# Mutating a minibinder against a DUF4926 domain protein

The target was a DUF4926 domain-containing protein from Pseudomonadota.

Target sequence: MSEFTLDEAVTLIYRHVVLKKNVASHNERPQLSNIGHVCGVLTLNEQIEIVVKFQDELRQFSKLEFQSELAILQS

Starting binder sequence: MSKVDGYTITVEYEKEGKYRAIYASVKEEGSDEPFEVLGMAYVRNPEDGLEVLFFLYKRMRKKFKDKKKALKILDAAYEEAKEAIEEDIKQ

Predicted complex (target, then binder):
């Protein structure tokens, strides 16, 4: 399924994430500007998206965008 | 249709344990259906709450962009929530 359910999206709240394009190098640590955390859920037009707070901005991600653009940071 | 212009929109700001939560909901006037959730957010501090509230508000305004009466109600709900968050910051 290419769309979040509400339950899926809510379980992501608090997860720290990093933009995948910035972890292409195995030897590099993620930059702080590319690290964010999931802080909300938006359900406009029955499409469920997560809201991620990065250092300088908030962004919305569909499930497909989450899967392709974000990695969950393991502590 | 004239139905589209009759909405009740709420934006609530609440303390929930270690978080501050923002809930936005809508109901079409005259409908028997319960309020629908437009969006929610959880933040760790009220300063972040102002940023997230504005983010949600911008999205909600786009949803209602051709609904002049709904936009007025949305703007009032946004200002009320903003004031609640600003009060929380002062504490």
């Amino acid at each position: 399924m290419s769309e979040f359910t509400l339950d899926e999206a809510v379980t992501l709240i608090y997860r720290h994430v990093v933009l995948k394009k910035n972890v292409a190098s195995h030897n590099e640590r993620p930059q702080l500007s590319n690290i964010g955390h999931v802080c909300g859920v938006l359900t406009l037009n029955e499409q469920i998206e997560i809201v991620v707070k990065f250092q300088d901005e908030l962004r919305q991600f569909s499930k497909l965008e989450f899967q392709s653009e974000l990695a969950i940071l393991q502590s | 249709m004239s139905k589209v212009d009759g909405y009740t929109i709420t934006v609530e700001y609440e303390k929930e344990g270690k978080y501050r939560a923002i809930y936005a909901s809508v109901k079409e006037e005259g409908s028997d259906e319960p309020f629908e959730v437009l969006g929610m957010a959880y933040v760790r501090n009220p300063e972040d709450g102002l940023e997230v509230l504005f983010f949600l508000y911008k999205r909600m305004r786009k949803k209602f962009k051709d609904k002049k009466k709904a936009l007025k109600i949305l703007d009032a709900a946004y200002e009320e929530a903003k004031e609640a968050i600003e009060e929380d910051i002062k504490q």

All structures and binding changes here were computed, not measured.

Candidate 1. As a variant of the starting design, the first parent, M40→L, Y42→D and V52→N made a far weaker predicted binder. It could not be placed reliably on the target. In the parent, strand residues M40 and Y42 paired their backbones with target V41 and C39, while Y42 lay against target I13 and helix residue V52 against target L58. Putting polar groups at those nonpolar contacts was plausibly costly.

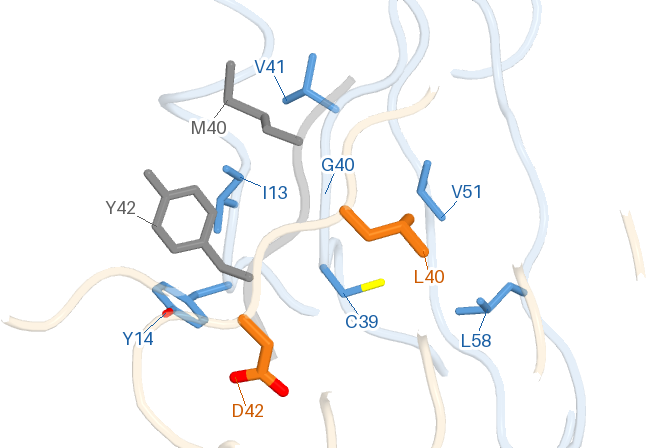
M40→L and Y42→D near target I13, C39 and V41, with old side chains gray, new ones orange and target residues blue. Only one of the repeated predictions is pictured each time, with dashes for its possible hydrogen bonds; the text goes by what most predictions agree on, which may be fewer bonds.

Candidate 2. Benchmarked against the parent, the A41→S, F55→Y, K63→I variant ranked lower for predicted binding. Its pose was uncertain. Binder A41 had only grazed the target, but helical F55 had nestled among target V51, L58, R59 and Q60, where a hydroxyl may fit poorly. Isoleucine also could not reproduce K63's side-chain hydrogen bond to target N45.

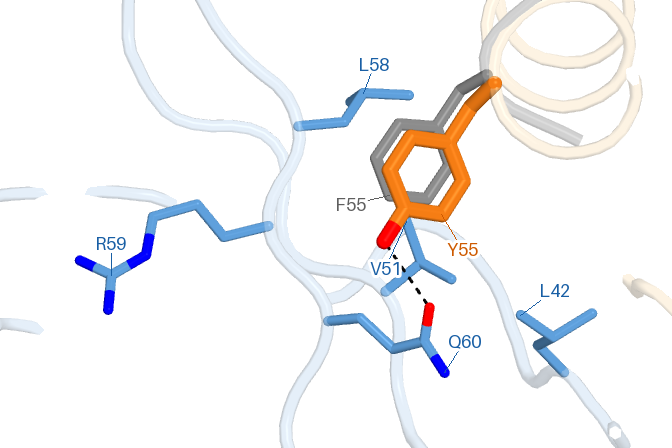
F55→Y among target V51, L58, R59 and Q60.

Candidate 3. The model said Y19→F with L56→F left the interface about as strong. Binder strand position 19 traded target Y14 for V10 and I13, and helical F56 reached target L44 as well as L42. The salt bridge from binder D48 to target K53 disappeared, perhaps offsetting the added nonpolar contact.

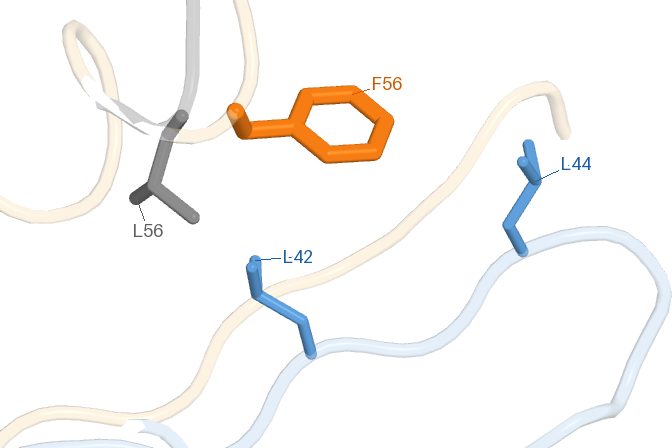
L56→F beside target L42 and L44.

Candidate 4. With Y42→M, E51→G and V52→I, predicted engagement of the target waned. No dependable pose emerged. Glycine removed the side chain that bridged to target K53 and could have loosened the binder's helix, while methionine replaced the ring beside target I13. Their effects could not be separated from that of I52.

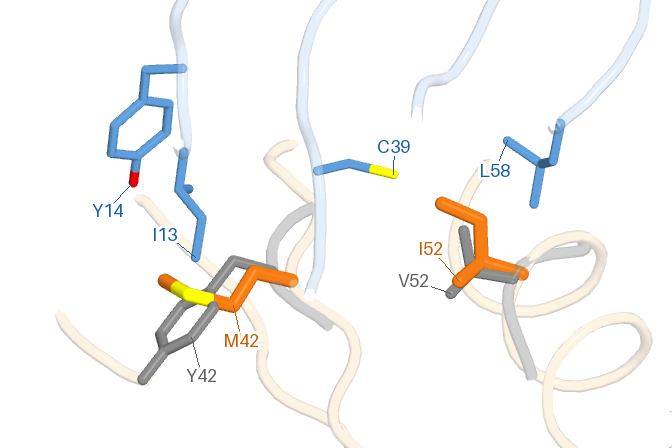
Y42→M and V52→I laid onto the parent's pose, near target I13, C39 and L58.

Candidate 5. Y19→K, G39→A and Y42→H gave a predicted binder about as effective as the parent. Binder K19 lost the contact with target Y14, and A39, like the glycine, only skimmed the target. Binder H42 lay against target L6 and paired with V41 instead of C39, suggesting that the strand could align in more than one way.

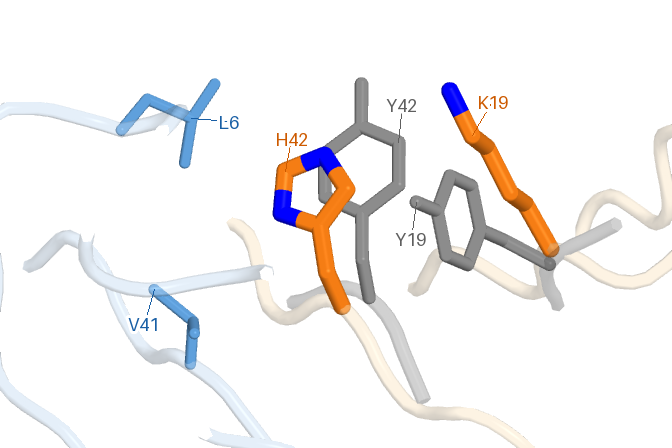
Y42→H and Y19→K with target L6 and V41, the old binder laid onto the new pose.

Candidate 6. The V37→I, V52→P variant ranked far below the parent for predicted binding. Its placement was unresolved. Binder V37 had bonded to target T43 through its backbone, which isoleucine could also do. Proline was the likelier culprit, since it cannot donate a backbone hydrogen bond within the helix facing target L58.

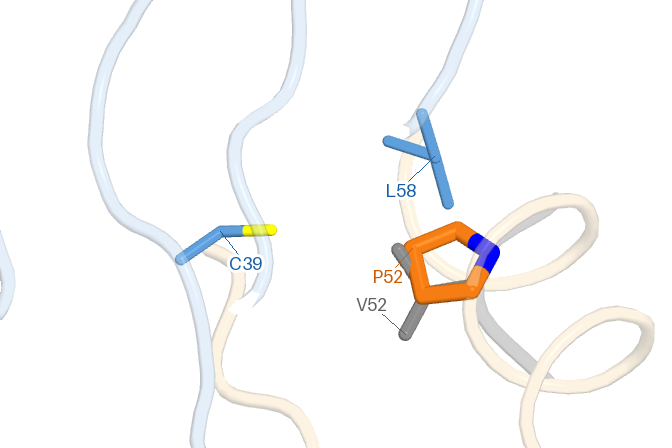
V52→P laid onto the parent's pose, with target C39 and L58.

Candidate 7. According to the model, Y19→F, Y42→F and V52→T greatly weakened the interface. Again the pose was unreliable. F19 had been tolerated in candidate 3, which cast suspicion on the lost hydroxyl at binder position 42 or the polar threonine near target L58. Every candidate altering V52 had fared poorly, though always with other mutations.

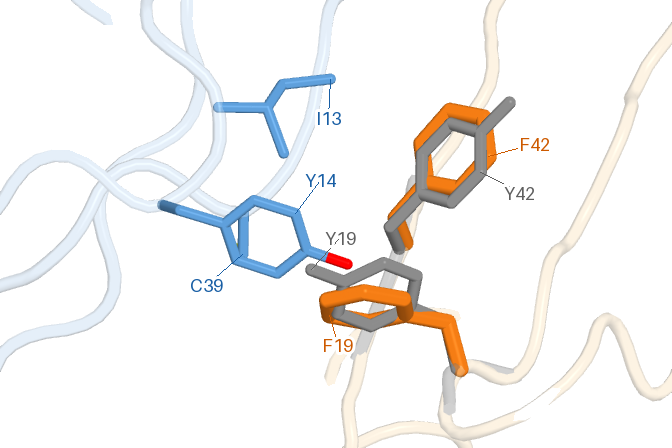
Y42→F and Y19→F laid onto the parent's pose, near target I13, Y14 and C39.

Candidate 8. With Y19→N, A41→I and N45→T, predicted engagement intensified greatly. Binder I41 reached the nonpolar target L42, which the alanine had not, and F55 joined it there. Binder N19 and loop residue T45 made only glancing contacts. The strand also shifted, pairing binder M40 with target T43 and Y42 with V41, while binder D48 left target K53 to hydrogen-bond with Y14. Better burial of L42 may have helped, but no mutation was tested alone. This became the parent.

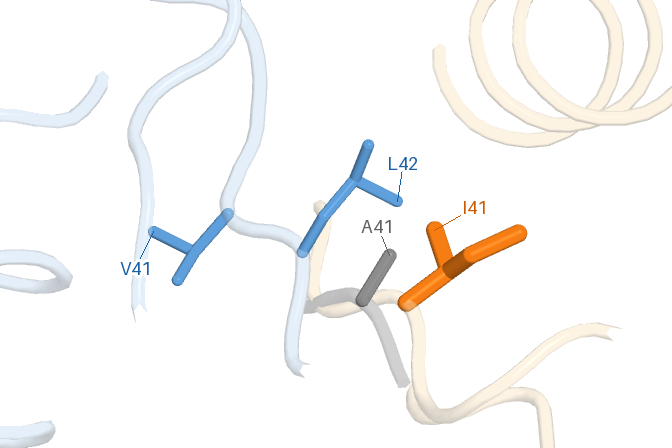
A41→I beside target V41 and L42, the old binder laid onto the new pose.

Candidate 9. M40→L, D48→E and L56→R made a predicted binder about equal to the new parent. Binder L40 kept the backbone pairing with target T43, and E48 switched its hydrogen bond from target Y14 to H37. Binder R56 still lay along target L42, as arginine's long aliphatic stem allows, and bonded to the T43 backbone.

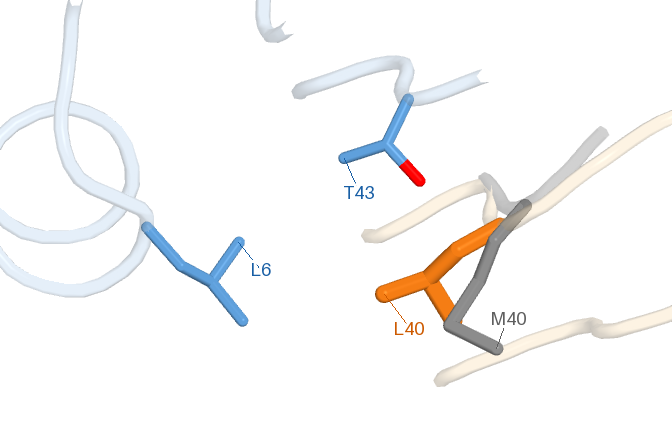
M40→L near target L6 and T43.

Candidate 10. Against the parent, the L38→K, V43→A, R44→F variant ranked lower for predicted binding. Binder K38 gained backbone pairing with target N45, and position 43 stayed marginal to the interface. However, loop residue R44 had rested against target I13 and Y14, whereas F44 merely brushed I13. That loss may have outweighed the gain.

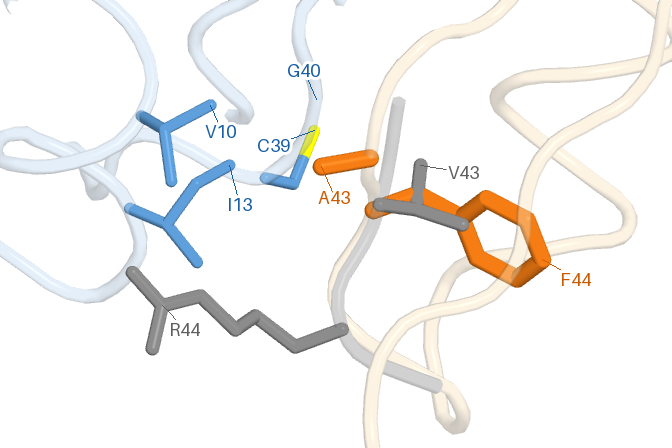
R44→F and V43→A near target V10, I13 and C39, the old binder laid onto the new pose.

Candidate 11. The model found that M40→E with Y42→F left binding essentially intact. Both binder positions kept their backbone bonds, to target T43 and V41 respectively, and F42 lay against target L6 and V41. In this parent, the tyrosine hydroxyl seemed dispensable, and position 40 accepted a charge, presumably because it bound mainly through its backbone.

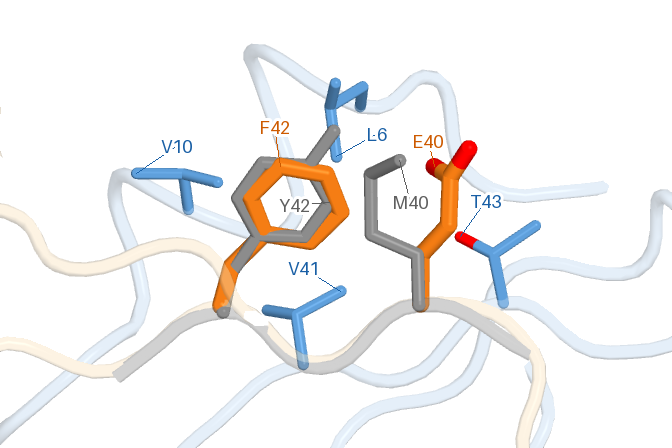
Y42→F and M40→E with target L6, V10, V41 and T43.

Candidate 12. With L38→F and F55→T, predicted engagement persisted nearly unchanged. Binder F38 remained peripheral, while T55 kept only target L58 from the phenylalanine's broad patch. New contacts may have compensated: binder G39 paired with target T43, M40 met target L6, and Y42 met target V10.

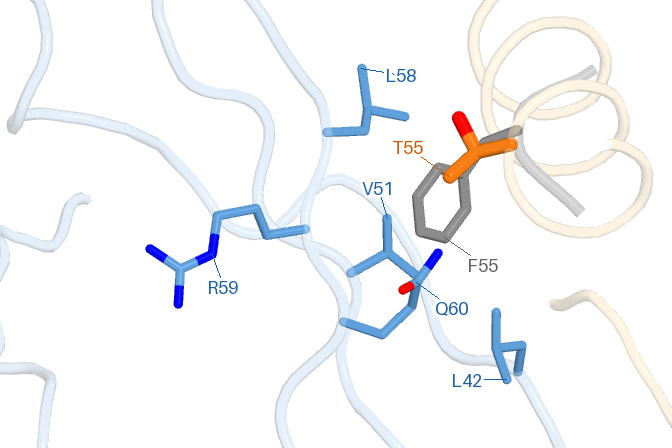
F55→T facing target L42, V51, L58, R59 and Q60.

Candidate 13. N19→Q, D48→P and F55→M yielded a far weaker predicted binder than the parent. Binder Q19 made no lasting contact, P48 lost the hydrogen bond to target Y14, and M55 gave up target L42 and R59. Since a smaller residue at 55 had just been tolerated, the proline was a reasonable suspect.

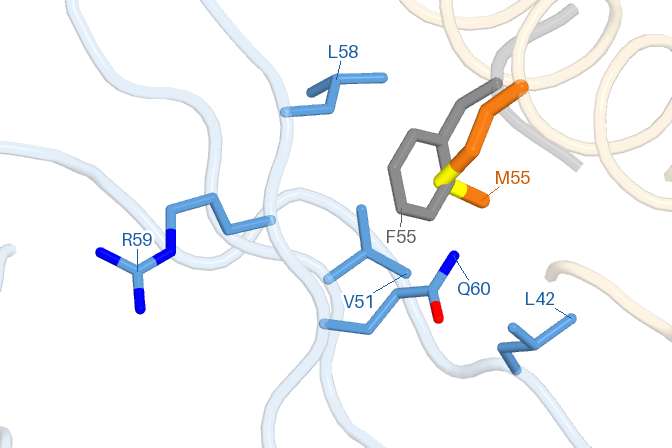
F55→M facing target L42, V51, L58, R59 and Q60.

Candidate 14. The E51→Y, L56→M variant ranked far below the parent for predicted binding. Binder Y51 still touched target K53 but, being uncharged, could not form the salt bridge. Binder M56 slipped off target L42, which leucine, phenylalanine and arginine had all covered, and F55 lost target V51. Both charge pairing and nonpolar burial probably suffered.

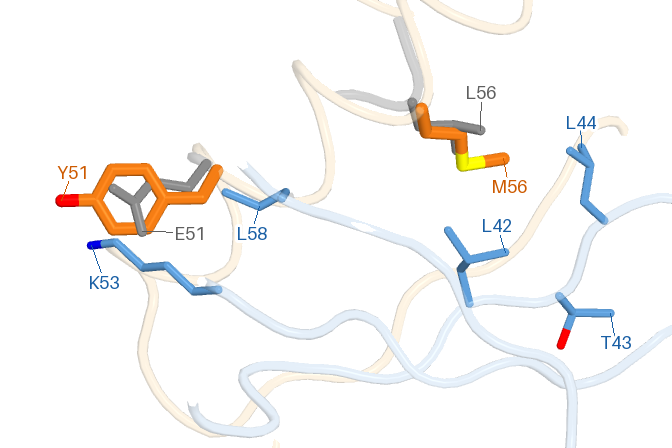
E51→Y and L56→M near target L42, L44, K53 and L58.

Candidate 15. The model said L38→K with G39→S strengthened the interface. Where the leucine had just grazed target L44, binder K38 paired its backbone with target N45, extending the strand pairing. Binder S39 stayed in light contact, Y42 gained target V10, and F55 lost target L42. K38 had also paired this way in candidate 10, so its companions may have decided the outcome. This became the parent.

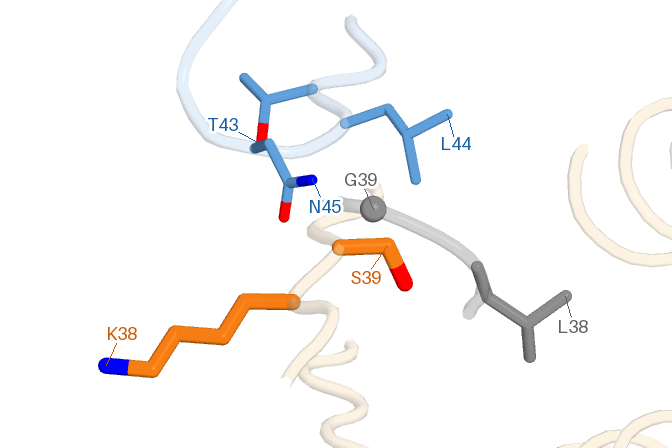
L38→K and G39→S along target T43, L44 and N45, the old binder laid onto the new pose.

Candidate 16. With I41→W and Y42→L, predicted engagement fell sharply. The model settled on no trustworthy pose. Tryptophan may have been too bulky for the binder strand beside target V41 and L42, and leucine removed the ring that had covered target V10 and I13.

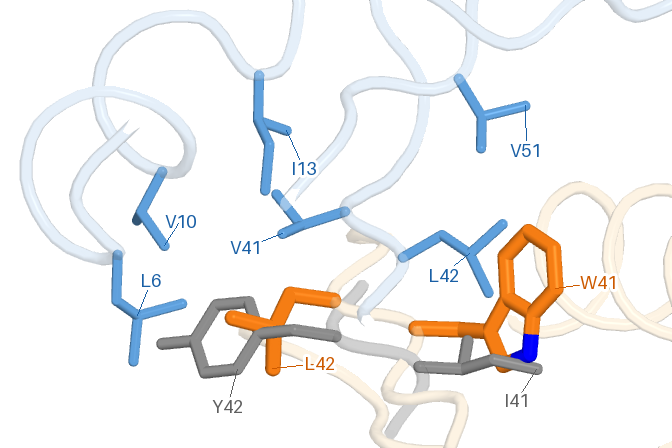
Y42→L and I41→W near target V10, I13, V41 and L42.

Candidate 17. K38→R with V43→I gave a far weaker predicted binder than the parent. Binder R38 kept the bonds to target N45 and added a salt bridge to target E46, while I43 remained marginal. Binder R44 lost its hydrogen bond to the target V10 backbone, but the contacts did not explain so large a drop.

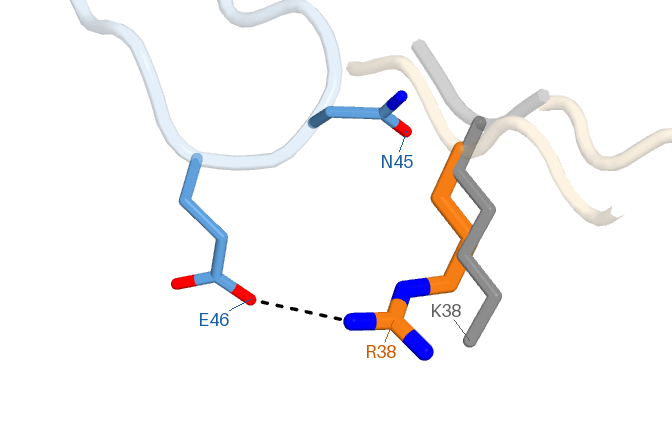
K38→R beside target N45 and E46.

Candidate 15 was the best overall, carrying Y19→N, L38→K, G39→S, A41→I and N45→T. Its predicted binding far exceeded that of the start, and its interface was modelled with confidence.

Final binder sequence: MSKVDGYTITVEYEKEGKNRAIYASVKEEGSDEPFEVKSMIYVRTPEDGLEVLFFLYKRMRKKFKDKKKALKILDAAYEEAKEAIEEDIKQ

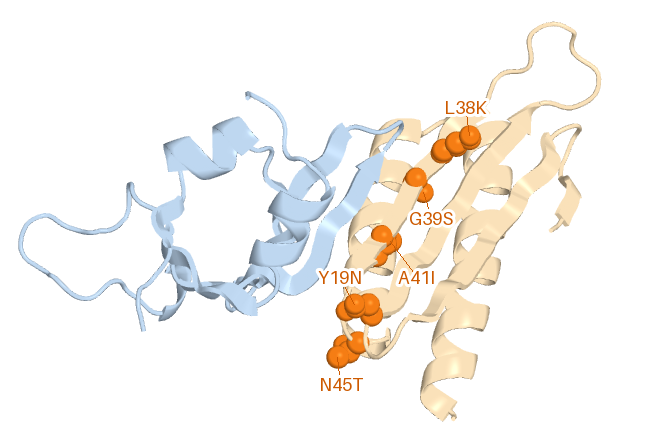
The final complex, with the target pale blue, the binder pale orange and side chains differing from the start as orange spheres.

The predictions favored a binder strand whose positions 38, 40 and 42 paired through the backbone with target N45, T43 and V41. Lysine suited 38, position 40 tolerated varied side chains, and 42 did best with an aromatic ring near target L6, V10 and I13. Isoleucine at 41 accompanied the largest gain. Just beyond the strand, binder R44 lay against target I13 and Y14 and bonded to the V10 backbone.

On the binder's helix, they favored an acidic hydrogen-bonding group at 48, glutamate at 51 for target K53, valine at 52, and a side chain at 56 that covered target L42. Binder F55 spanned target V51, L58, R59 and Q60, although threonine was tolerated once, and binder R59 bonded to target Q60. Judging from combined mutations, the changes to avoid were proline or glycine in the helix, nonaromatic residues at 42, tryptophan at 41, and replacement of V43, R44, E51 or V52.